User: The target is a PilZ domain-containing protein from Pseudomonas.

Target sequence: MIVTMPDGVSRSYTGVDFYYCLGKVRQEFPDVRFLCKGAKINVHPSRMSSQMANGIVAYELRWGEPADEGDIVNIFDYEDKDLVTDIQEQSDYYQGWLQSLSNS

Starting nanobody, numbered sequentially along the chain: QVQLVESGGGSVQAGGSLRLSCAASGTTSSITWMGWFRQAPGKEREGVAALTKSSEYTYYADSVKGRFTVSLDNAKNTVYLQMNSLKPEDTALYYCAAEAARSSGRRRRPPEIYWGQGTQVTVSA

A model of the two together, with the target as the first chain:
């Protein structure tokens, strides 16, 4: 994945998938707001997307509810709400979401 | 639990066609994705084609674009792979795969990929 920053500097990111690469970019440039669904706290890649579609689509999770096909979004679609810089916050949200399902 | 049963594999000459089928059973309402992977001897398993249950998102490996078509019959919970213009390099064990979210009242786990046993496709020059 090649990313060009506003200052014109381009960097190449390689990894497991695009979701992970986007996480690396966001951690390297914490003062930059990446206005996309892949930066939302509640967006986590599906395992099939990671293995098949390079993680370009993910689940937009709803607390307390199982993942559904209607929750699938493209990580590069525009978003300006609930963005986080640290991918660990997304991982922590995902773990909490898993626990929220045990009460259903 | 999701169970997957593949069929339709076989031997063909280069340029031929085959159609693979995979029927899903069990907790099929929890499936979000279905698709096909393949593995040739001594190589890593690779994704071939997949789609969401709504078919809104469909993905193909670059090596099969334009030759293979993945499709889904939701009424039968069956995913198909139409393979046209087959080449010797398409020779592999083809696996059906489905990703399913768990929704039971017991301790929940992350969505998991379920695998079929595989069906062999052999393409001779």
């Amino acid at each position: 994945m090649i990313v060009t920053m506003p200052d014109g500097v381009s960097r190449s990111y390689t990894g497991v998938d695009f979701y992970y690469c986007l996480g690396k970019v966001r951690q390297e440039f914490p003062d930059v707001r990446f206005l996309c669904k892949g930066a939302k706290i509640n967006v986590h890649p599906s395992r099939m997307s990671s293995q098949m579609a390079n993680g370009i689509v993910a689940y937009e999770l709803r607390w307390g509810e199982p993942a559904d096909e209607g929750d699938i979004v493209n990580i590069f679609d525009y978003e300006d709400k609930d963005l986080v810089t640290d991918i660990q916050e997304q991982s922590d949200y995902y773990q909490g979401w898993l626990q929220s399902l045990s009460n259903s | 639990q999701v169970q997957l049963v593949e069929s339709g594999g076989g031997s063909v000459q280069a340029g031929g066609s085959l159609r693979l089928s995979c029927a899903a059973s069990g907790t099929t309402s929890s499936i979000t994705w279905m698709g096909w992977f393949r593995q040739a001897p001594g190589k890593e398993r690779e994704g071939v084609a997949a789609l969401t249950k709504s078919s809104e998102y469909t993905y193909y490996a670059d090596s099969v674009k334009g030759r293979f078509t993945v499709s889904l019959d939701n009424a039968k919970n069956t995913v198909y792979l139409q393979m046209n213009s087959l080449k010797p390099e398409d020779t592999a064990l083809y696996y059906c795969a489905a990703e399913a979210a768990r929704s039971s009242g017991r301790r929940r786990r992350p969505p998991e990929i379920y695998w079929g046993q595989g069906t062999q496709v052999t393409v001779s020059a």

Reply: All structures and binding effects here are computed rather than measured, so they may be mistaken.

User: How does a binder with serine in place of Glu99 and glutamate in place of Ala101 fare against the target, compared with the start?

Reply: It is predicted to fare far worse. Glu99, in CDR3, hydrogen-bonds to the target's Tyr59 and the backbone of its Arg47 and Met48, while Ala101 only grazes target Ala67. The mutant cannot be placed reliably. Serine may be too short for those bonds, though either substitution could be responsible.

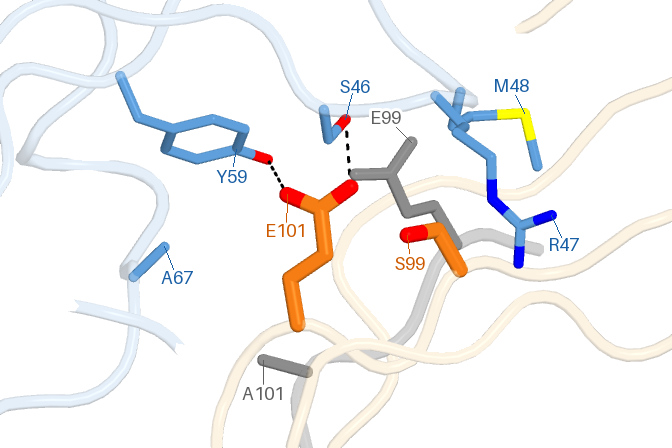
Serine in place of Glu99 and glutamate in place of Ala101, with old side chains gray, new ones orange, and target residues, including Arg47, Met48, Tyr59 and Ala67, blue. Dashes in these pictures mark polar contacts in a single prediction; a bond that most other predictions lack is treated as absent in the text.

User: Could aspartate in place of Glu99 and arginine in place of Glu112 give the binder a tighter hold?

Reply: No, the predicted hold is far looser, with no dependable binding position. Aspartate keeps Glu99's charge but shortens its reach. Glu112, also in CDR3, brushes target Arg47, so arginine there might be repelled. The two effects cannot be separated.

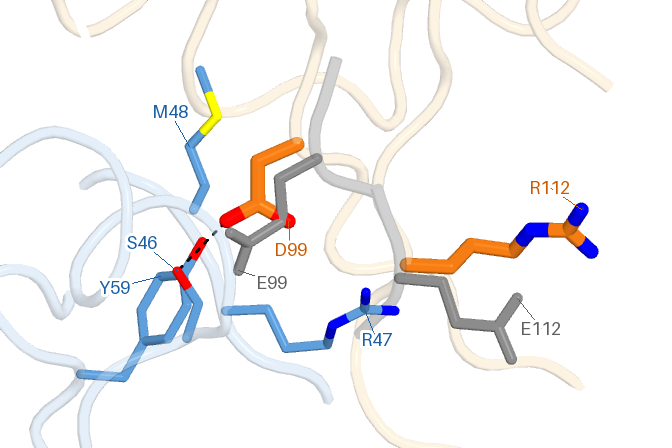
Aspartate in place of Glu99 and arginine in place of Glu112, with target Arg47, Met48 and Tyr59.

User: Do aspartate in place of the binder's Thr52 and histidine in place of its Tyr59 give the target a stronger partner?

Reply: No, a much weaker one is predicted. The original CDR2 residues rest on nonpolar target side chains, threonine on Ile72 and tyrosine on Ala53 and Ile56. More polar replacements may suit that surface poorly, but the mutant's placement is uncertain.

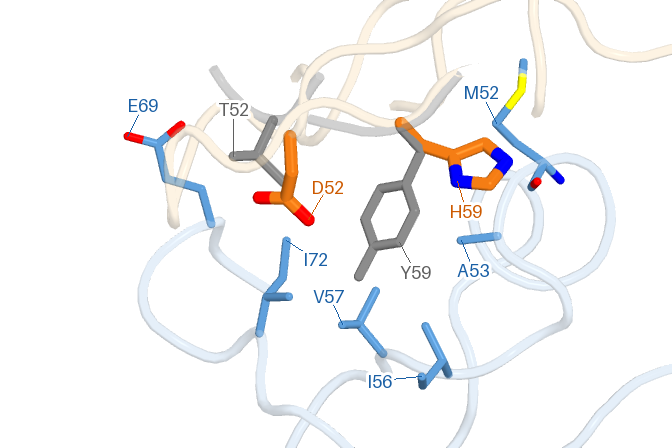
Aspartate in place of Thr52 and histidine in place of binder Tyr59, overlaid on the earlier design's pose, with target Ala53, Ile56 and Ile72.

User: Does tyrosine in place of the binder's Thr32 weaken or strengthen the association?

Reply: It weakens it in the prediction. Thr32, in CDR1, hydrogen-bonds to the target's Tyr59 and lies against its Asp68 and Glu69. An aromatic ring may not fit there, although no trustworthy arrangement emerges to show this.

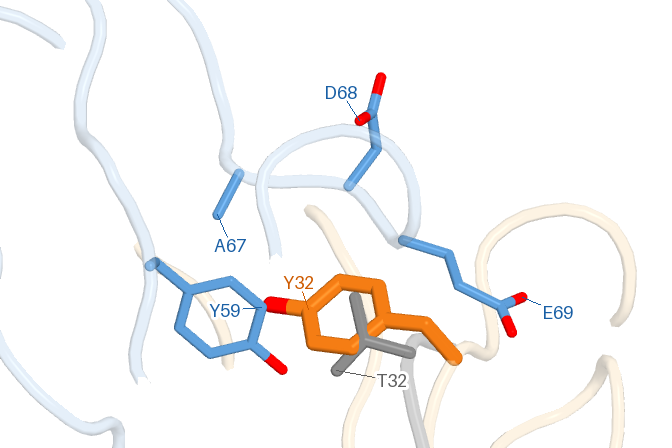
Tyrosine in place of Thr32, with target Tyr59, Asp68 and Glu69.

User: Does arginine in place of the binder's Ser103 cost anything in binding?

Reply: No, predicted binding holds about level. In CDR3, Ser103 skims target Pro66, and arginine finds no lasting partner. Elsewhere, binder Tyr57 gains a hydrogen bond to the backbone of target Asn74, while binder Tyr59 leaves target Ile56. The start remains the running best.

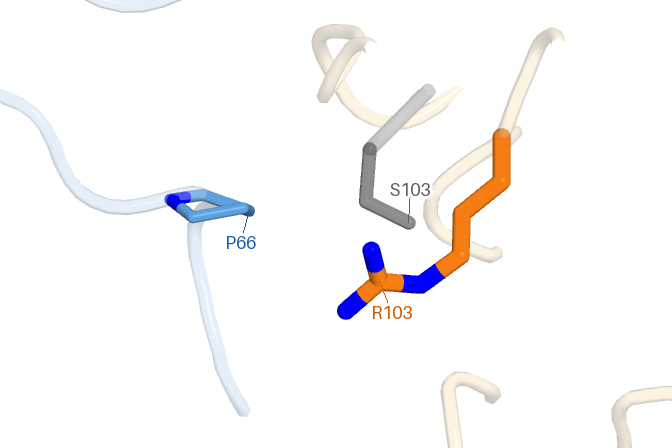
Arginine in place of Ser103, with target Pro66.

User: Categorise tyrosine in place of the binder's Gly35 with histidine in place of Arg108: affinity-enhancing, affinity-reducing or affinity-neutral.

Reply: Strongly affinity-reducing, as computed. Gly35, in CDR1, has no stable target contact, and Arg108, in CDR3, leans on target Leu101. The mutant has no convincing placement. A bulky ring replacing glycine might disturb neighbouring binder residues, but the histidine could also contribute.

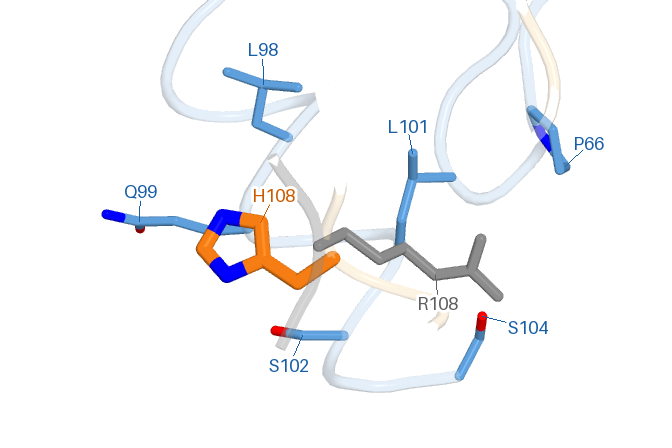
Histidine in place of Arg108, with target Pro66, Leu101 and Ser104.

User: How does the binder fare with phenylalanine in place of Trp33, arginine in place of Glu56 and lysine in place of Tyr57?

Reply: It is predicted to fare worse than the running best. In CDR1, phenylalanine still meets target Met48 and Ser49 but lacks tryptophan's hydrogen bond to target Ser46. In CDR2, lysine gives up tyrosine's contacts with target Val57 and Ile72, and position 56 stays unengaged. Binder Thr32 also loses some packing, so several causes are possible.

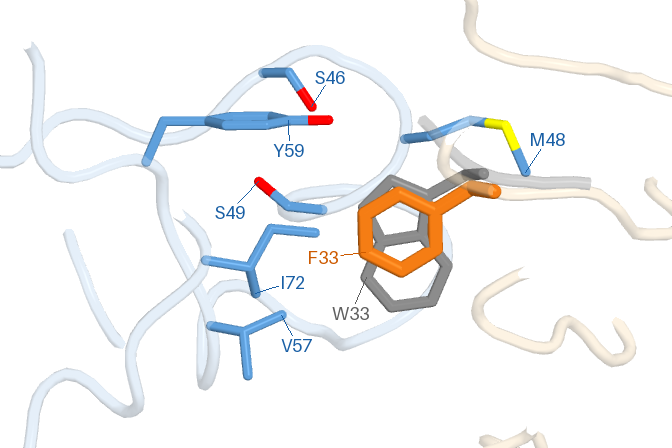
Phenylalanine in place of Trp33, with target Ser46, Met48, Ser49 and Ile72.

User: Could serine in place of Ala101, phenylalanine in place of Arg102 and isoleucine in place of Arg107 tighten the binder's hold?

Reply: Yes, a tighter hold is predicted, and this CDR3 mutant becomes the running best. Serine's hydroxyl adds a hydrogen bond to the backbone of target Ala67, which alanine hardly reached. Position 102 still only grazes target Pro66, and 107 has no steady partner. The new bond is a plausible cause, but no substitution is tested alone.

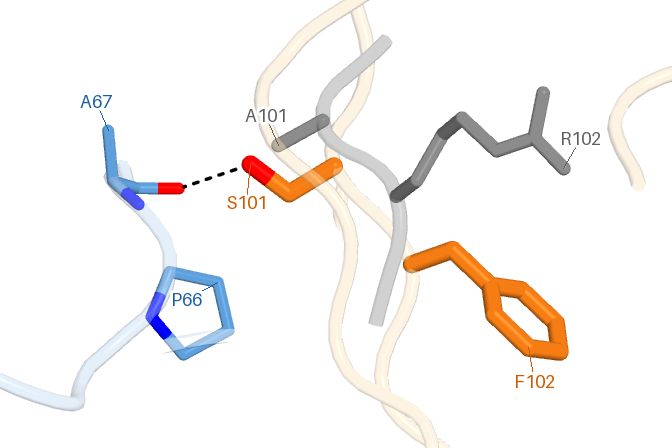
Serine in place of Ala101 and phenylalanine in place of Arg102, with target Pro66 and Ala67.

User: Does tryptophan in place of the binder's Arg108 give the target a stronger partner?

Reply: No, an equivalent one is expected, so arginine stays. In the running best, Arg108 forms a salt bridge with target Glu65 and a hydrogen bond to the backbone of target Gly64. Tryptophan loses both but still lies against target Pro66 and Leu101, where its broad ring may compensate.

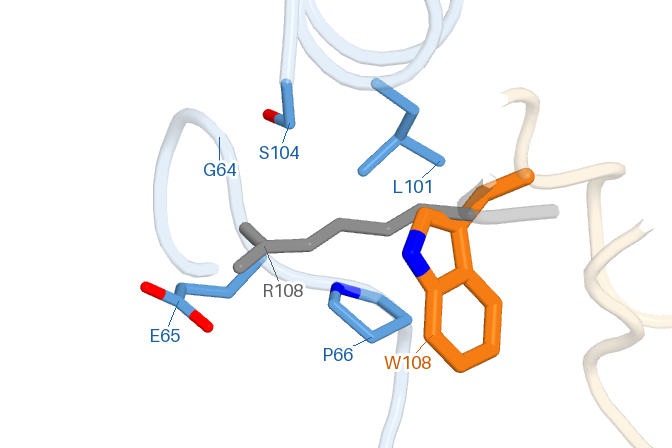
Tryptophan in place of Arg108, with target Gly64, Glu65, Pro66 and Leu101.

User: Do arginine in place of the binder's Ser103 and lysine in place of Arg108 weaken or strengthen the association?

Reply: They strengthen the modelled association, and both join the running best. Lys108 preserves arginine's contacts, while Arg103 adds its own salt bridge to target Glu65 and settles against target Pro66. Arg103 alone made little difference in the starting design, so any benefit from it seems to depend on the surrounding CDR3 substitutions.

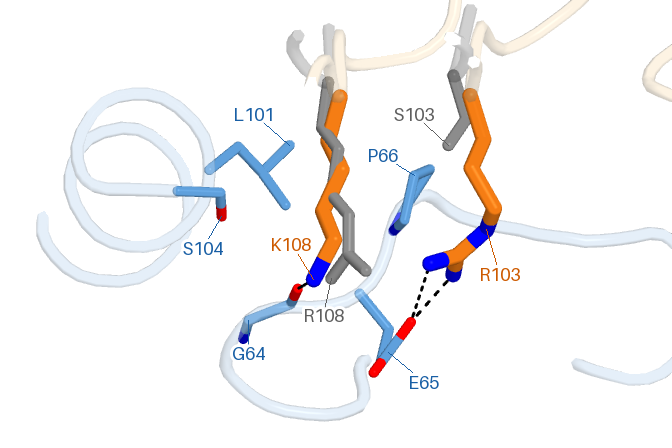
Arginine in place of Ser103 and lysine in place of Arg108, with target Gly64, Glu65 and Pro66.

User: Do serine in place of the binder's Ala50 and tryptophan in place of Tyr57 cost anything in binding?

Reply: Yes, predicted binding is lost. In CDR2, serine keeps alanine's contact with target Met52 but not Met48, and tryptophan keeps tyrosine's contacts with target Val57 and Ile72 but not Asn74. A hydroxyl may be unwelcome beside the methionines, or the larger ring may fit less well.

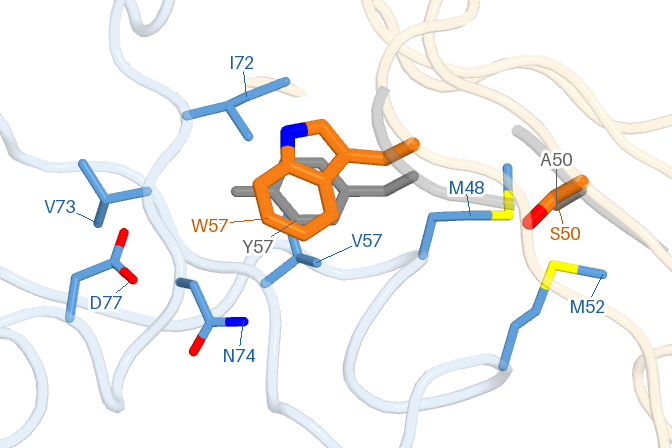
Serine in place of Ala50 and tryptophan in place of Tyr57, with target Met48, Met52, Ile72 and Asn74.

User: Categorise the effect on affinity of threonine in place of the binder's Tyr59, lysine in place of Pro110 and leucine in place of Pro111.

Reply: Affinity-neutral by prediction, so none is kept. Threonine hydrogen-bonds to the backbone of target Met52. In CDR3, lysine bonds to the target's Ser102 and Leu98 backbone, and leucine reaches its Tyr94 and Trp97. However, binder Trp33 and Glu99 lose their bonds to target Ser46 and Arg47 respectively, perhaps cancelling the gains.

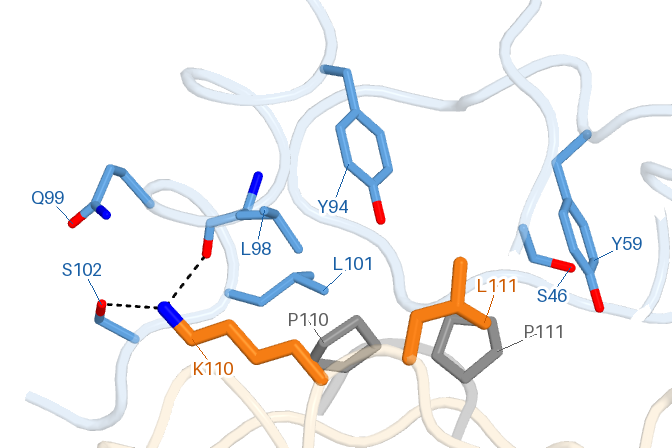
Lysine in place of Pro110 and leucine in place of Pro111, with target Tyr94, Leu98 and Ser102.

User: How does the binder fare with aspartate in place of Ser101?

Reply: Far worse than the running best, according to the prediction. Aspartate keeps the hydrogen bond to the target's Ala67 backbone and adds packing against its Pro66 and Ala67, so lost contacts do not explain this. The extra bulk, or a negative charge near target Asp68, may be unfavorable.

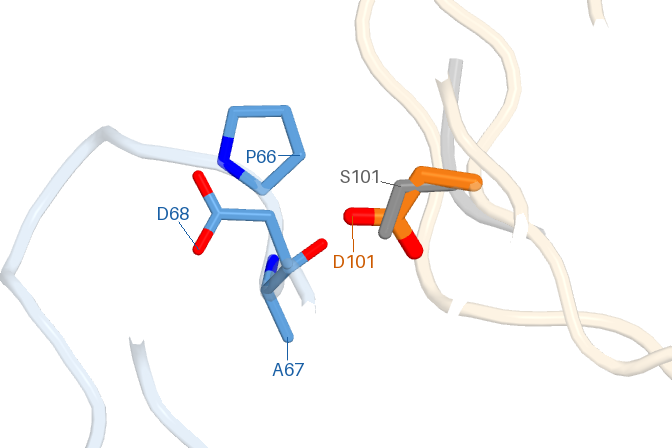
Aspartate in place of Ser101, with target Pro66, Ala67 and Asp68.

User: Could serine in place of Arg103 and tyrosine in place of Glu112 give the binder a tighter hold?

Reply: No, the computed hold is looser. Returning to serine removes a salt bridge with target Glu65 and most of the contact with target Pro66, while tyrosine loses glutamate's faint touch on target Arg47. This fits a useful role for Arg103 without isolating it.

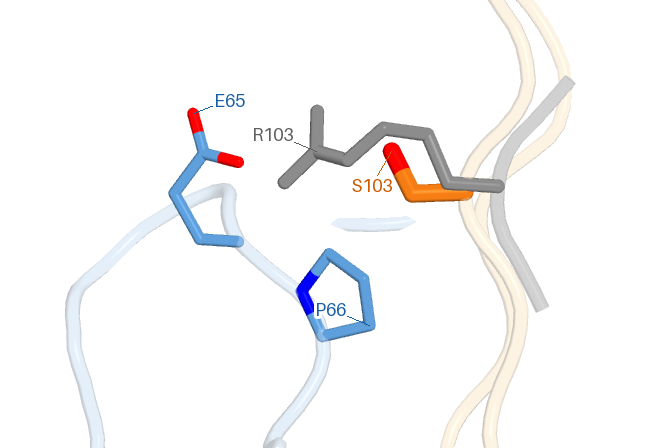
Serine in place of Arg103, with target Glu65 and Pro66.

User: Does threonine in place of the binder's Ser101 give the target a stronger partner?

Reply: No, a weaker one is predicted. Threonine presses against target Pro66 and Ala67 but loses serine's hydrogen bond to the backbone. Its extra methyl group probably makes the hydroxyl harder to position in a confined spot.

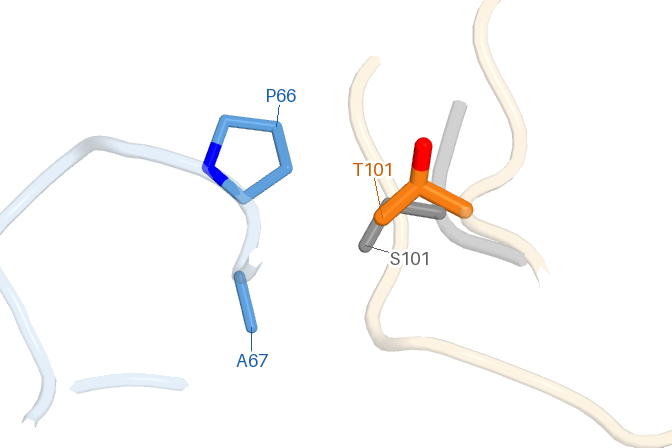
Threonine in place of Ser101, with target Pro66 and Ala67.

User: Does phenylalanine in place of the binder's Tyr57 weaken or strengthen the association?

Reply: It is expected to do neither. Both rings contact target Val57, Ile72 and Asn74, suggesting that the ring matters more than the hydroxyl in this design. The running best keeps tyrosine.

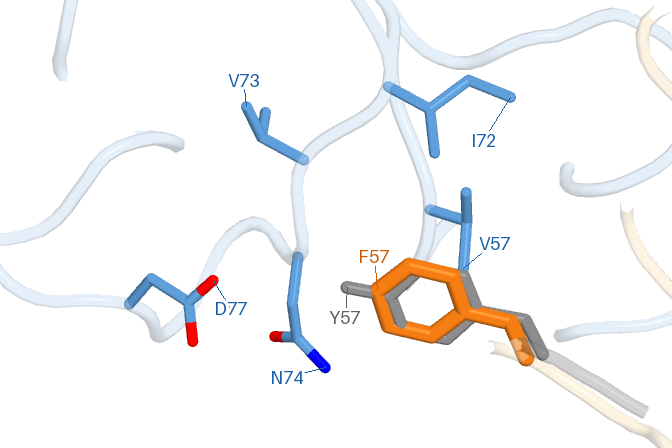
Phenylalanine in place of Tyr57, with target Val57, Ile72 and Asn74.

User: Does isoleucine in place of the binder's Trp33 cost anything in binding?

Reply: No, it gains predicted binding and enters the running best. Isoleucine keeps the contact with the target's Met48, giving up its Ser49, Val57 and the hydrogen bond to Ser46. Meanwhile, binder Tyr57 gains a hydrogen bond to target Asp77, and binder Tyr59 gains one to the backbone of target Met52. The smaller side chain may let CDR2 seat better.

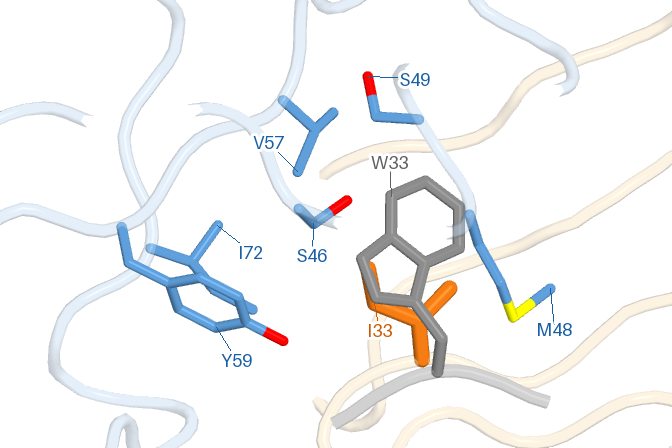
Isoleucine in place of Trp33, with target Ser46, Met48, Ser49 and Val57.

User: Categorise tryptophan in place of the binder's Ser101: affinity-enhancing, affinity-reducing or affinity-neutral.

Reply: Affinity-reducing, by a large predicted margin. Tryptophan hydrogen-bonds to the target's Tyr59 and touches its Pro66, Ala67 and Trp97, but the bond to the Ala67 backbone disappears. So do the CDR2 bonds to target Asp77 and Met52, suggesting that the bulk shifts the wider interface.

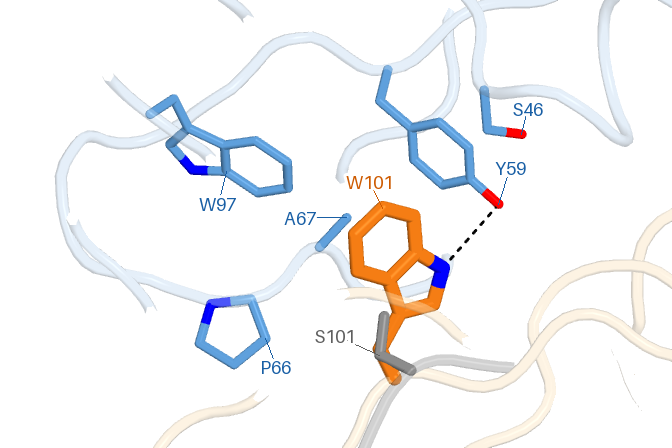
Tryptophan in place of Ser101, with target Tyr59, Pro66, Ala67 and Trp97.

User: How does the binder fare with aspartate in place of its Tyr59 and glutamine in place of Ser101?

Reply: It is predicted to fare worse than the running best. Aspartate trades tyrosine's contacts with target Met52 and Ala53 for target Asn54 and Gly55, and binder Phe37 and Ala50 also part from that methionine. Glutamine retains the bond to target Ala67 but adds bulk. Either substitution could account for the decline.

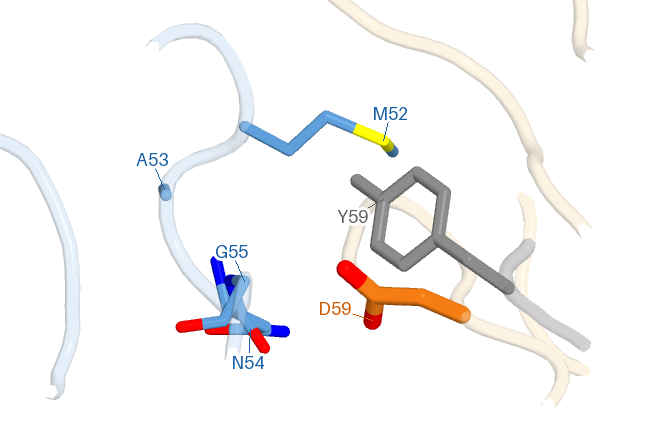
Aspartate in place of binder Tyr59, with target Met52, Ala53, Asn54 and Gly55.

User: Which design is best overall?

Reply: The one carrying Ile33, Ser101, Phe102, Arg103, Ile107 and Lys108. It is predicted to bind far better than the start, with a confidently modelled interface.

Its sequence: QVQLVESGGGSVQAGGSLRLSCAASGTTSSITIMGWFRQAPGKEREGVAALTKSSEYTYYADSVKGRFTVSLDNAKNTVYLQMNSLKPEDTALYYCAAEASFRSGRIKRPPEIYWGQGTQVTVSA

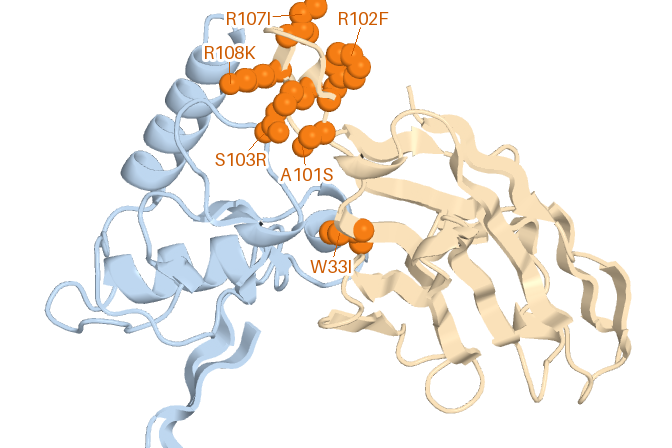
The whole final complex, with the target pale blue, the binder pale orange and side chains that differ from the start as orange spheres.

User: What does this target want from a binder?

Reply: The predictions favor nonpolar cover for the target's Met48 and Met52, supplied by binder Ile33, Ala50 and framework Phe37, with isoleucine preferred to tryptophan at 33. Binder position 57 suits tyrosine or phenylalanine against target Val57 and Ile72, though only tyrosine has the hydroxyl that bonds to target Asp77 in the final design.

In CDR3, they favor glutamate at 99 to reach the backbone of target Arg47 and Met48, and a small serine at 101 for the backbone of target Ala67. Positive side chains at 103 and 108 pair with target Glu65, although 108 also tolerates tryptophan in an earlier design.

They argue most clearly against larger residues at binder position 101, especially aspartate and tryptophan, and against tyrosine in place of Thr32. Shortening Glu99, putting aspartate at binder position 52 or 59, and enlarging Gly35 also look unfavorable, but that evidence comes only from combined substitutions. Overall, the predictions favor side chains that fit the available space over those that simply touch more of the target.